Mutations at the interface between a nanobody and a DUF4406 domain-containing protein

The nanobody covers a surface of the DUF4406 domain-containing protein that is built from helices and neighbouring loops. The helices present several arginines, a tryptophan, a histidine and some aliphatic side chains, while the loops mix hydrophobic residues with acidic ones.

Target sequence: MDIKKIYISGKITGLPVREAIAKFRSAAEKIRRFGFEPVSPFDNGLPLEADWAEHIGKDISLLLRCDAIYLLDDYEKSEGARIELCIALHRRMPVFMNVRPKLGFFSVQTFEDYDKEKV

Starting binder, a VHH of 124 residues: DVQLVESGGGLVQPGGSLRLSCAYSGSLNSYFLLDWYRQAPGKERELVAGIYRIGGSTADSTNYADSVKGRFTISRDSAKNTVYLQMNSLKPEDTAVYYCNAERISASGDKNYWGQGTQVTVSS

Residues are numbered sequentially along each chain, not by an antibody scheme. All structures and outcomes are computed rather than measured, and real binding may differ. Each mutant is made from the running best, initially the starting binder, and compared with it.

1. The predicted consequence of Ser30Arg with Ser106Arg is weakened binding. In CDR1, Ser30 hydrogen-bonds to target His55 and the backbone of Leu46 and Pro47, while Ser106 in CDR3 bonds to target Asp43. The mutant cannot be placed reliably on the target. Arginine may be too long to replace these short polar links, but neither mutation can be blamed alone.

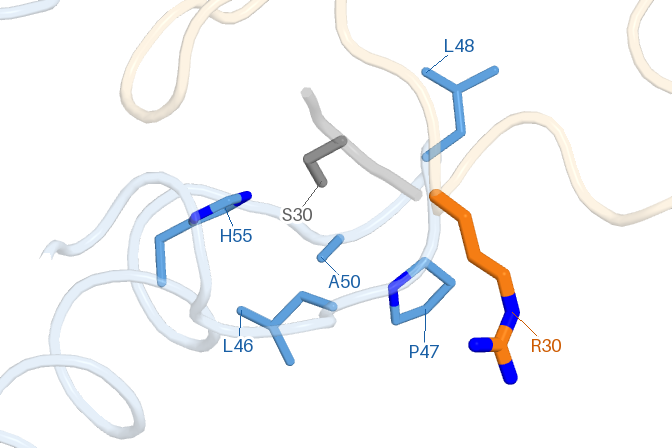
Ser30Arg, overlaid on the earlier pose near target Leu46, Pro47 and His55, with the old side chain gray, the new one orange and target residues blue. The close-ups each come from a single predicted structure, whose polar contacts are dashed; the text counts only contacts that most of the models share.

2. Leu33Ser with Tyr52Met is expected to weaken binding. Leu33 in CDR1 and Tyr52 in CDR2 both rest against target Val17, and no dependable binding geometry emerges once they are replaced. The pair of mutations plausibly removes hydrophobic cover from this valine.

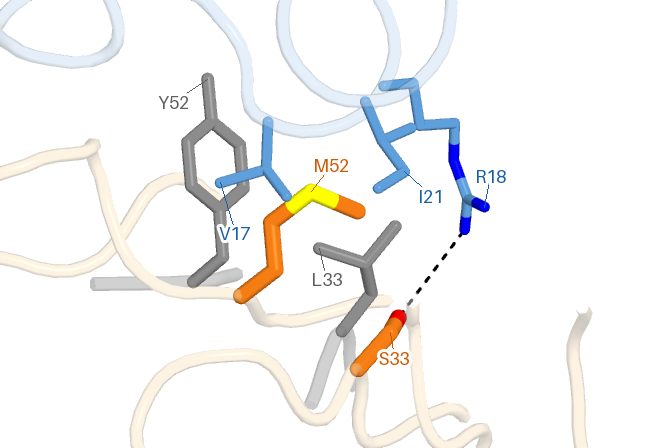
Leu33Ser and Tyr52Met beside target Val17, Arg18 and Ile21.

3. The mutant carrying Ile54Leu and Ser57Ala shows a computed gain in affinity. In CDR2, Ile54 touches target Ile12, whereas Leu54 reaches Val17 as well. Ser57 only grazes target Thr13, and Ala57 makes no lasting contact. Elsewhere, binder Ala107 gains contact with target Pro38. Leucine may fit the aliphatic patch better, although its contribution is not isolated. Both mutations are carried forward.

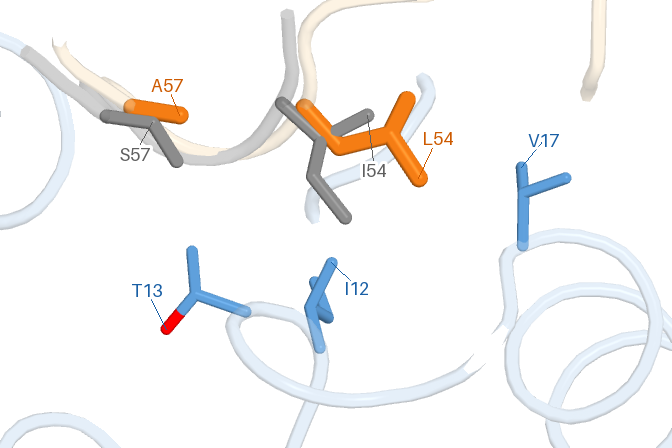
Ile54Leu and Ser57Ala beside target Ile12, Thr13 and Val17.

4. Next to the running best, the mutant with Tyr31Arg and Gly55Asn is predicted to bind worse. Tyr31 in CDR1 lies against target Pro41, Phe42 and His55, of which arginine retains only Phe42. Asn55 in CDR2 meets target Ile12, where glycine only skims nearby residues, but binder Ser30 loses its hydrogen bonds to target Pro47 and His55. Loss of the aromatic ring may contribute.

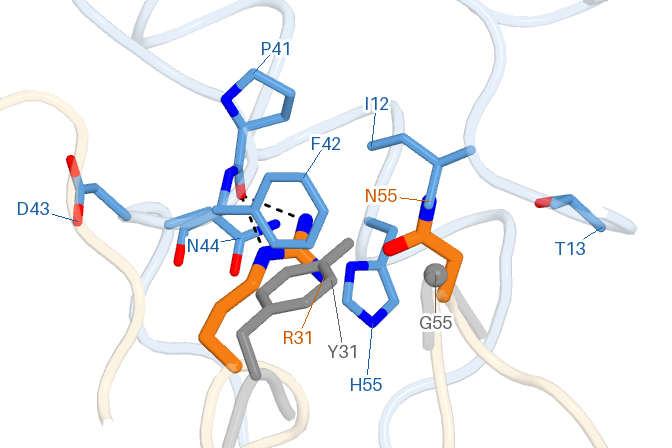
Tyr31Arg and Gly55Asn among target Ile12, Pro41, Phe42 and His55.

5. The calculations indicate that Ser30Gly favors complex formation. Glycine gives up the serine's side-chain hydrogen bonds but keeps the main-chain bond to target Leu46. Binder Leu28 gains packing and a backbone hydrogen bond with target Leu48, and binder Arg53 forms a salt bridge with target Glu49. Binder Asn29, Tyr31 and Asp35 lose contact with target Gly45, Pro41 and Arg18, respectively. Glycine's flexibility probably lets the loop settle into an arrangement that outweighs these losses. The mutation is retained.

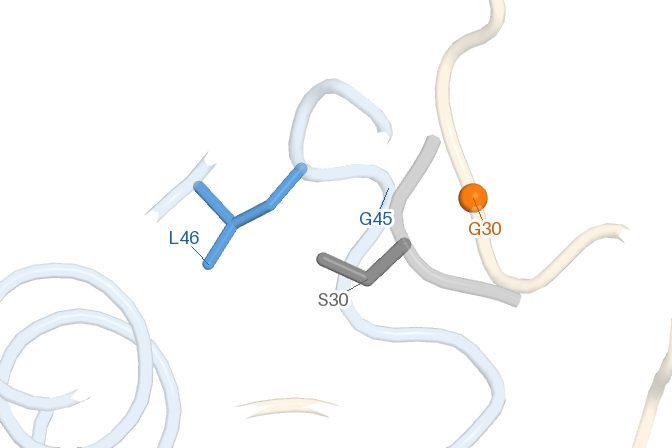
Ser30Gly near target Gly45 and Leu46, with the old binder overlaid on the new pose.

6. In the modelled complex, Tyr31Leu is an affinity-reducing change. Tyrosine spans target Phe42 and His55, while leucine reaches only Phe42. Hydrophobicity alone appears insufficient here, perhaps because a long, flat side chain is needed to meet both rings.

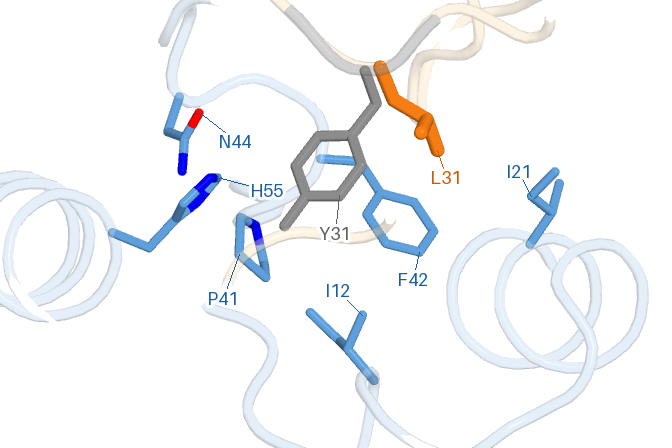
Tyr31Leu with target residues including Phe42 and His55.

7. The expected consequence of Arg53Ala is weakened binding. Alanine removes the CDR2 salt bridge to target Glu49 and makes no stable contact of its own. Framework Arg76 also loses its salt bridge to that glutamate and its packing on target Leu48, suggesting that Arg53 helps hold this loop against the binder.

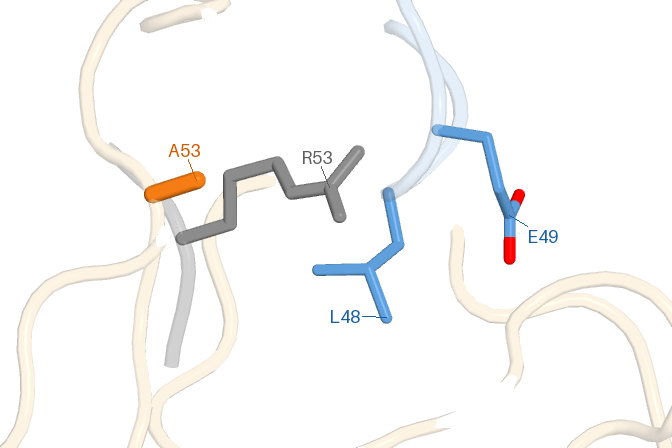
Arg53Ala beside target Leu48 and Glu49.

8. Leu28Glu is expected to weaken binding greatly. Leu28 in CDR1 engages target Leu48 through both side-chain packing and a backbone hydrogen bond, and the mutant has no reliable placement. A likely cause is the cost of setting a carboxylate against a nonpolar side chain.

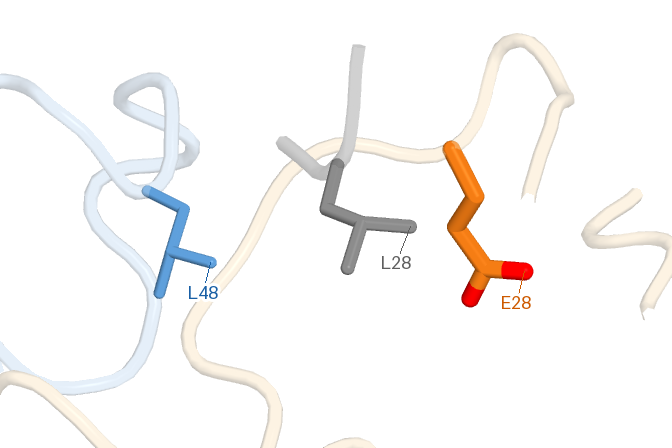
Leu28Glu, overlaid on the earlier pose beside target Leu48.

9. The mutant carrying Leu54Met and Gly56Tyr shows a computed loss in affinity. Met54 keeps contact with target Ile12 and Val17 and adds Phe42. Where Gly56 in CDR2 merely brushes the surface, Tyr56 packs against target Trp52, His55, Ile56 and Gly80, and its backbone bonds to Thr13. These added contacts do not explain the loss, and the two mutations cannot be separated.

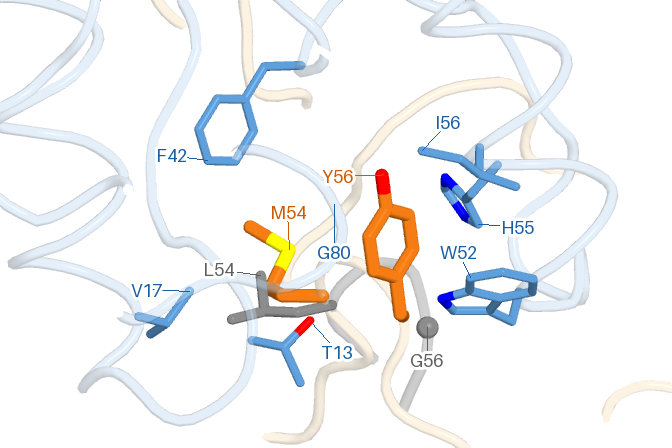
Leu54Met and Gly56Tyr among target Thr13, Val17, Phe42, Trp52 and His55.

10. Next to the running best, the mutant with Thr58Pro and Ala107Ser is predicted to bind better. Ser107 in CDR3 keeps alanine's backbone hydrogen bond to target Asp43 and adds one from its hydroxyl, a good partner for a carboxylate. Binder position 58 makes no persistent contact before or after, although proline could stiffen CDR2. Either mutation may be responsible, and both are carried forward.

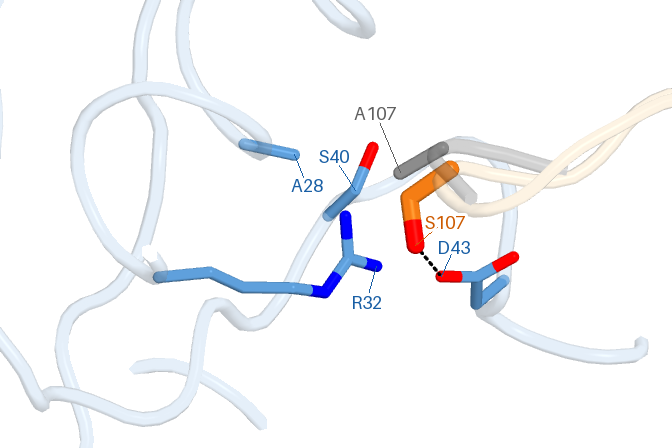
Ala107Ser with target Ala28, Arg32, Ser40 and Asp43.

11. The calculations indicate that Ser106Thr with Lys111Tyr is roughly neutral toward complex formation. Binder residue 106 now bonds to target Arg25 through its backbone, which threonine preserves, and neither residue at CDR3 position 111 steadily touches the target. The running best is unchanged.

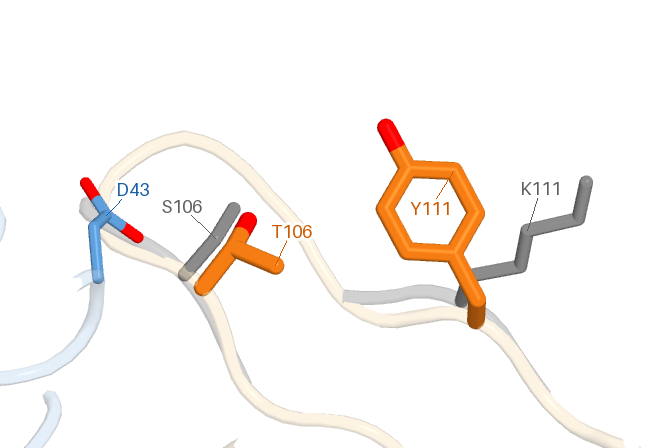
Ser106Thr and Lys111Tyr, shown with target Asp43.

12. In the modelled complex, Ser108Ala is essentially an affinity-neutral change. Ser108 in CDR3 makes only glancing contact with target Arg32, so its loss on mutation to alanine appears to cost little. The mutation is not kept.

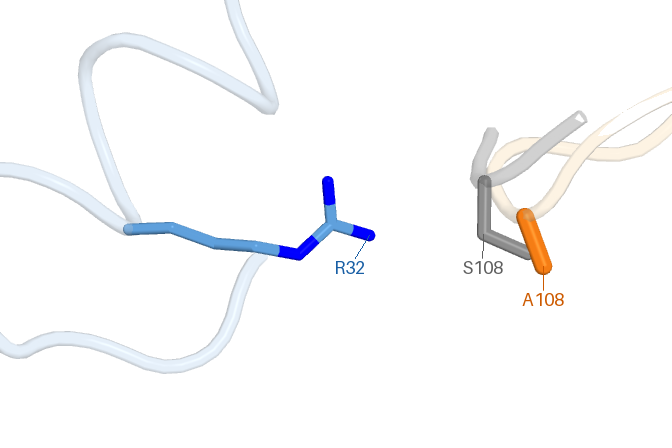
Ser108Ala near target Arg32.

13. The predicted consequence of Ser106Thr alone is preserved binding. The backbone bond to target Arg25 again survives, consistent with room for an extra methyl group. Binder Tyr31 loses a hydrogen bond that it makes to target His55 in the running best, without evident penalty. Serine stays.

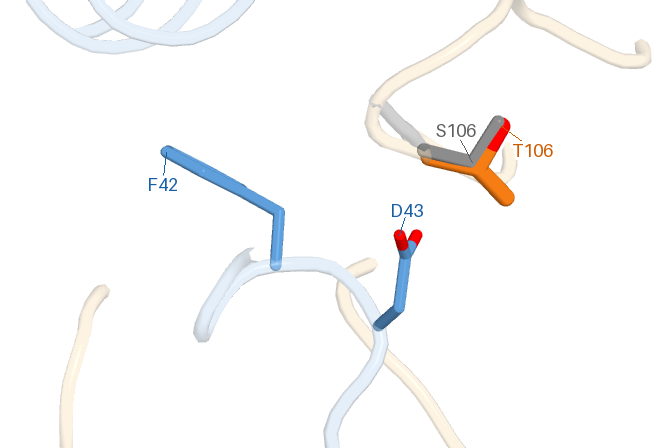
Ser106Thr beside target Phe42 and Asp43.

14. Gly56Val is expected to weaken binding sharply. In the running best, the Gly56 backbone hydrogen-bonds to target His55 and to the main chain of Trp52. Valine replaces these bonds with packing on the same residues, and binder Tyr31 loses its bond to His55. A side chain here probably keeps the binder backbone from approaching closely.

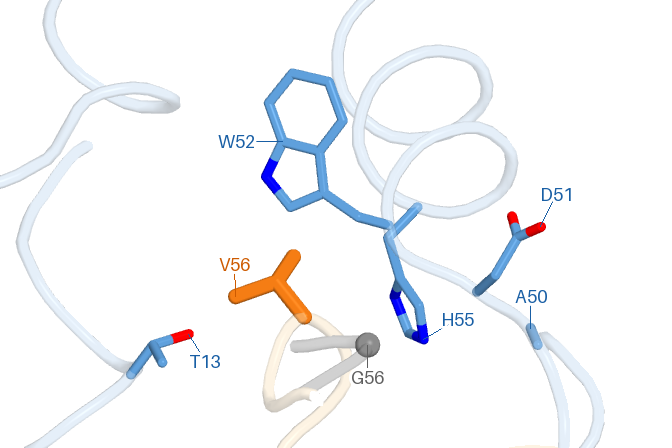
Gly56Val with target residues including Asp51, Trp52 and His55.

15. The Tyr31Ile mutant shows a computed loss in affinity. Tyrosine packs against target Phe42 and His55 and hydrogen-bonds to the latter, whereas isoleucine only skims Leu46 and Leu48. Binder Leu28 and Ser106 also lose their holds on target Leu48 and Arg25. New contacts from binder Phe32, Asp35 and Ser107 to target Phe42, Arg18 and Arg32, respectively, apparently fail to compensate. As with arginine and leucine, the missing ring seems to matter.

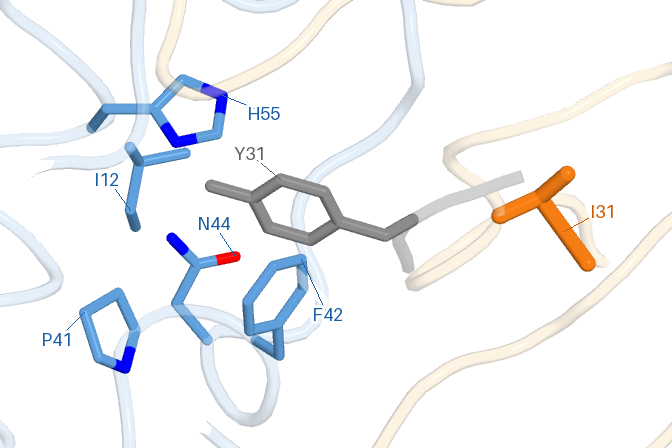
Tyr31Ile among target Pro41, Phe42, Asn44 and His55.

16. Next to the running best, the Glu103Trp mutant is predicted to bind worse. Glu103 in CDR3 forms a salt bridge with target Arg18, which tryptophan exchanges for packing on Arg18 and Ile21. This arginine-rich surface seems better served by opposite charge than by nonpolar bulk.

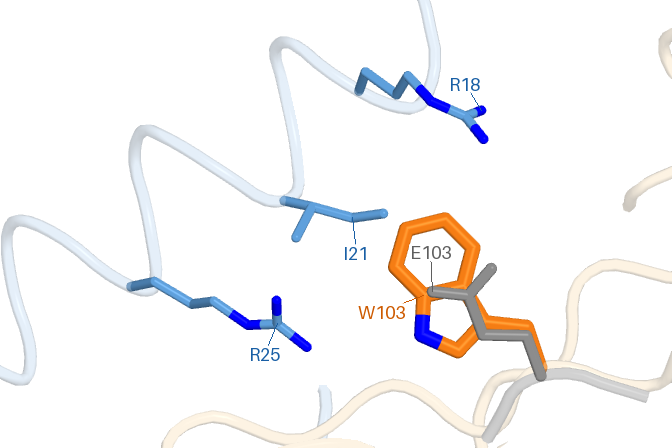
Glu103Trp beside target Arg18, Ile21 and Arg25.

17. The calculations indicate that Gly56Ile strongly disfavors complex formation. Isoleucine touches target Trp52 but loses glycine's backbone bonds to Trp52 and His55. Every mutant with a side chain here fares worse, and the larger losses with valine and isoleucine suggest that branching near the backbone is especially hard to accommodate.

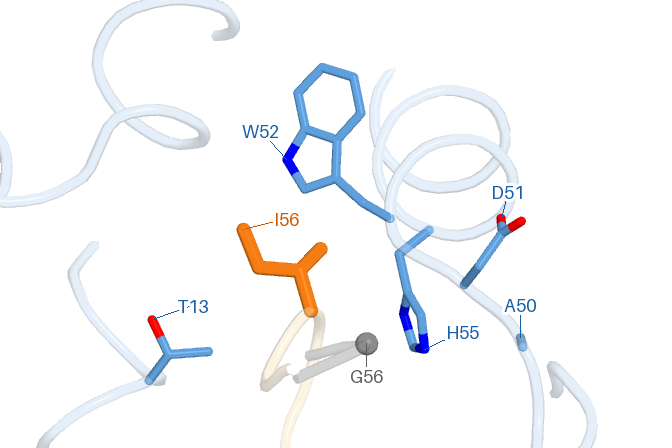
Gly56Ile with target residues including Thr13, Trp52 and His55.

The best design overall carries Ser30Gly, Ile54Leu, Ser57Ala, Thr58Pro and Ala107Ser. It is predicted to bind far better than the starting binder, with moderate confidence in the modelled interface.

Final sequence: DVQLVESGGGLVQPGGSLRLSCAYSGSLNGYFLLDWYRQAPGKERELVAGIYRLGGAPADSTNYADSVKGRFTISRDSAKNTVYLQMNSLKPEDTAVYYCNAERISSSGDKNYWGQGTQVTVSS

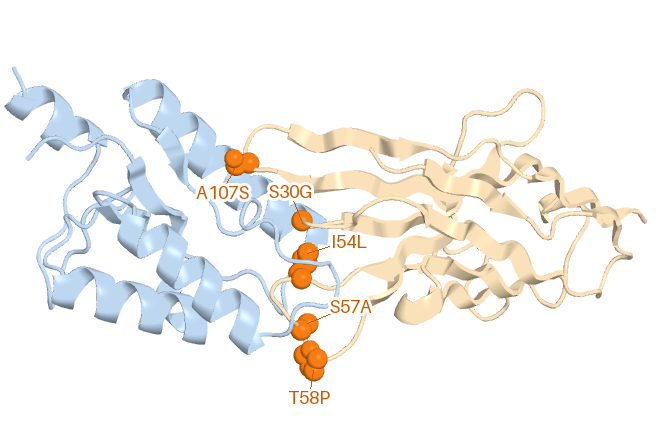
The whole final complex, with the target pale blue, the binder pale orange and side chains that differ from the start as orange spheres.

The predictions favor a binder that covers the target's hydrophobic side chains with well-matched shapes: Leu28 on target Leu48, the ring of Tyr31 on target Phe42 and His55, and Leu33, Tyr52 and Leu54 around target Val17. Binder Arg53 and Glu103 supply opposite charges to target Glu49 and Arg18, and the small hydroxyl side chain of Ser107 appears to suit target Asp43. Binder Ile105 on target Ile21 and Phe42, and salt bridges from binder Arg76 and Asp110 to target Glu49 and Arg25, follow the same pattern but are untested by mutation.

Glycine is favored at binder positions 30 and 56, where the two backbones meet, while positions 106, 108 and 111 tolerate some change. The predictions argue against negative charge at 28, removing the ring at 31, trading the charges at 53 or 103 for nonpolar groups, and adding bulk at 56, even when it brings new packing.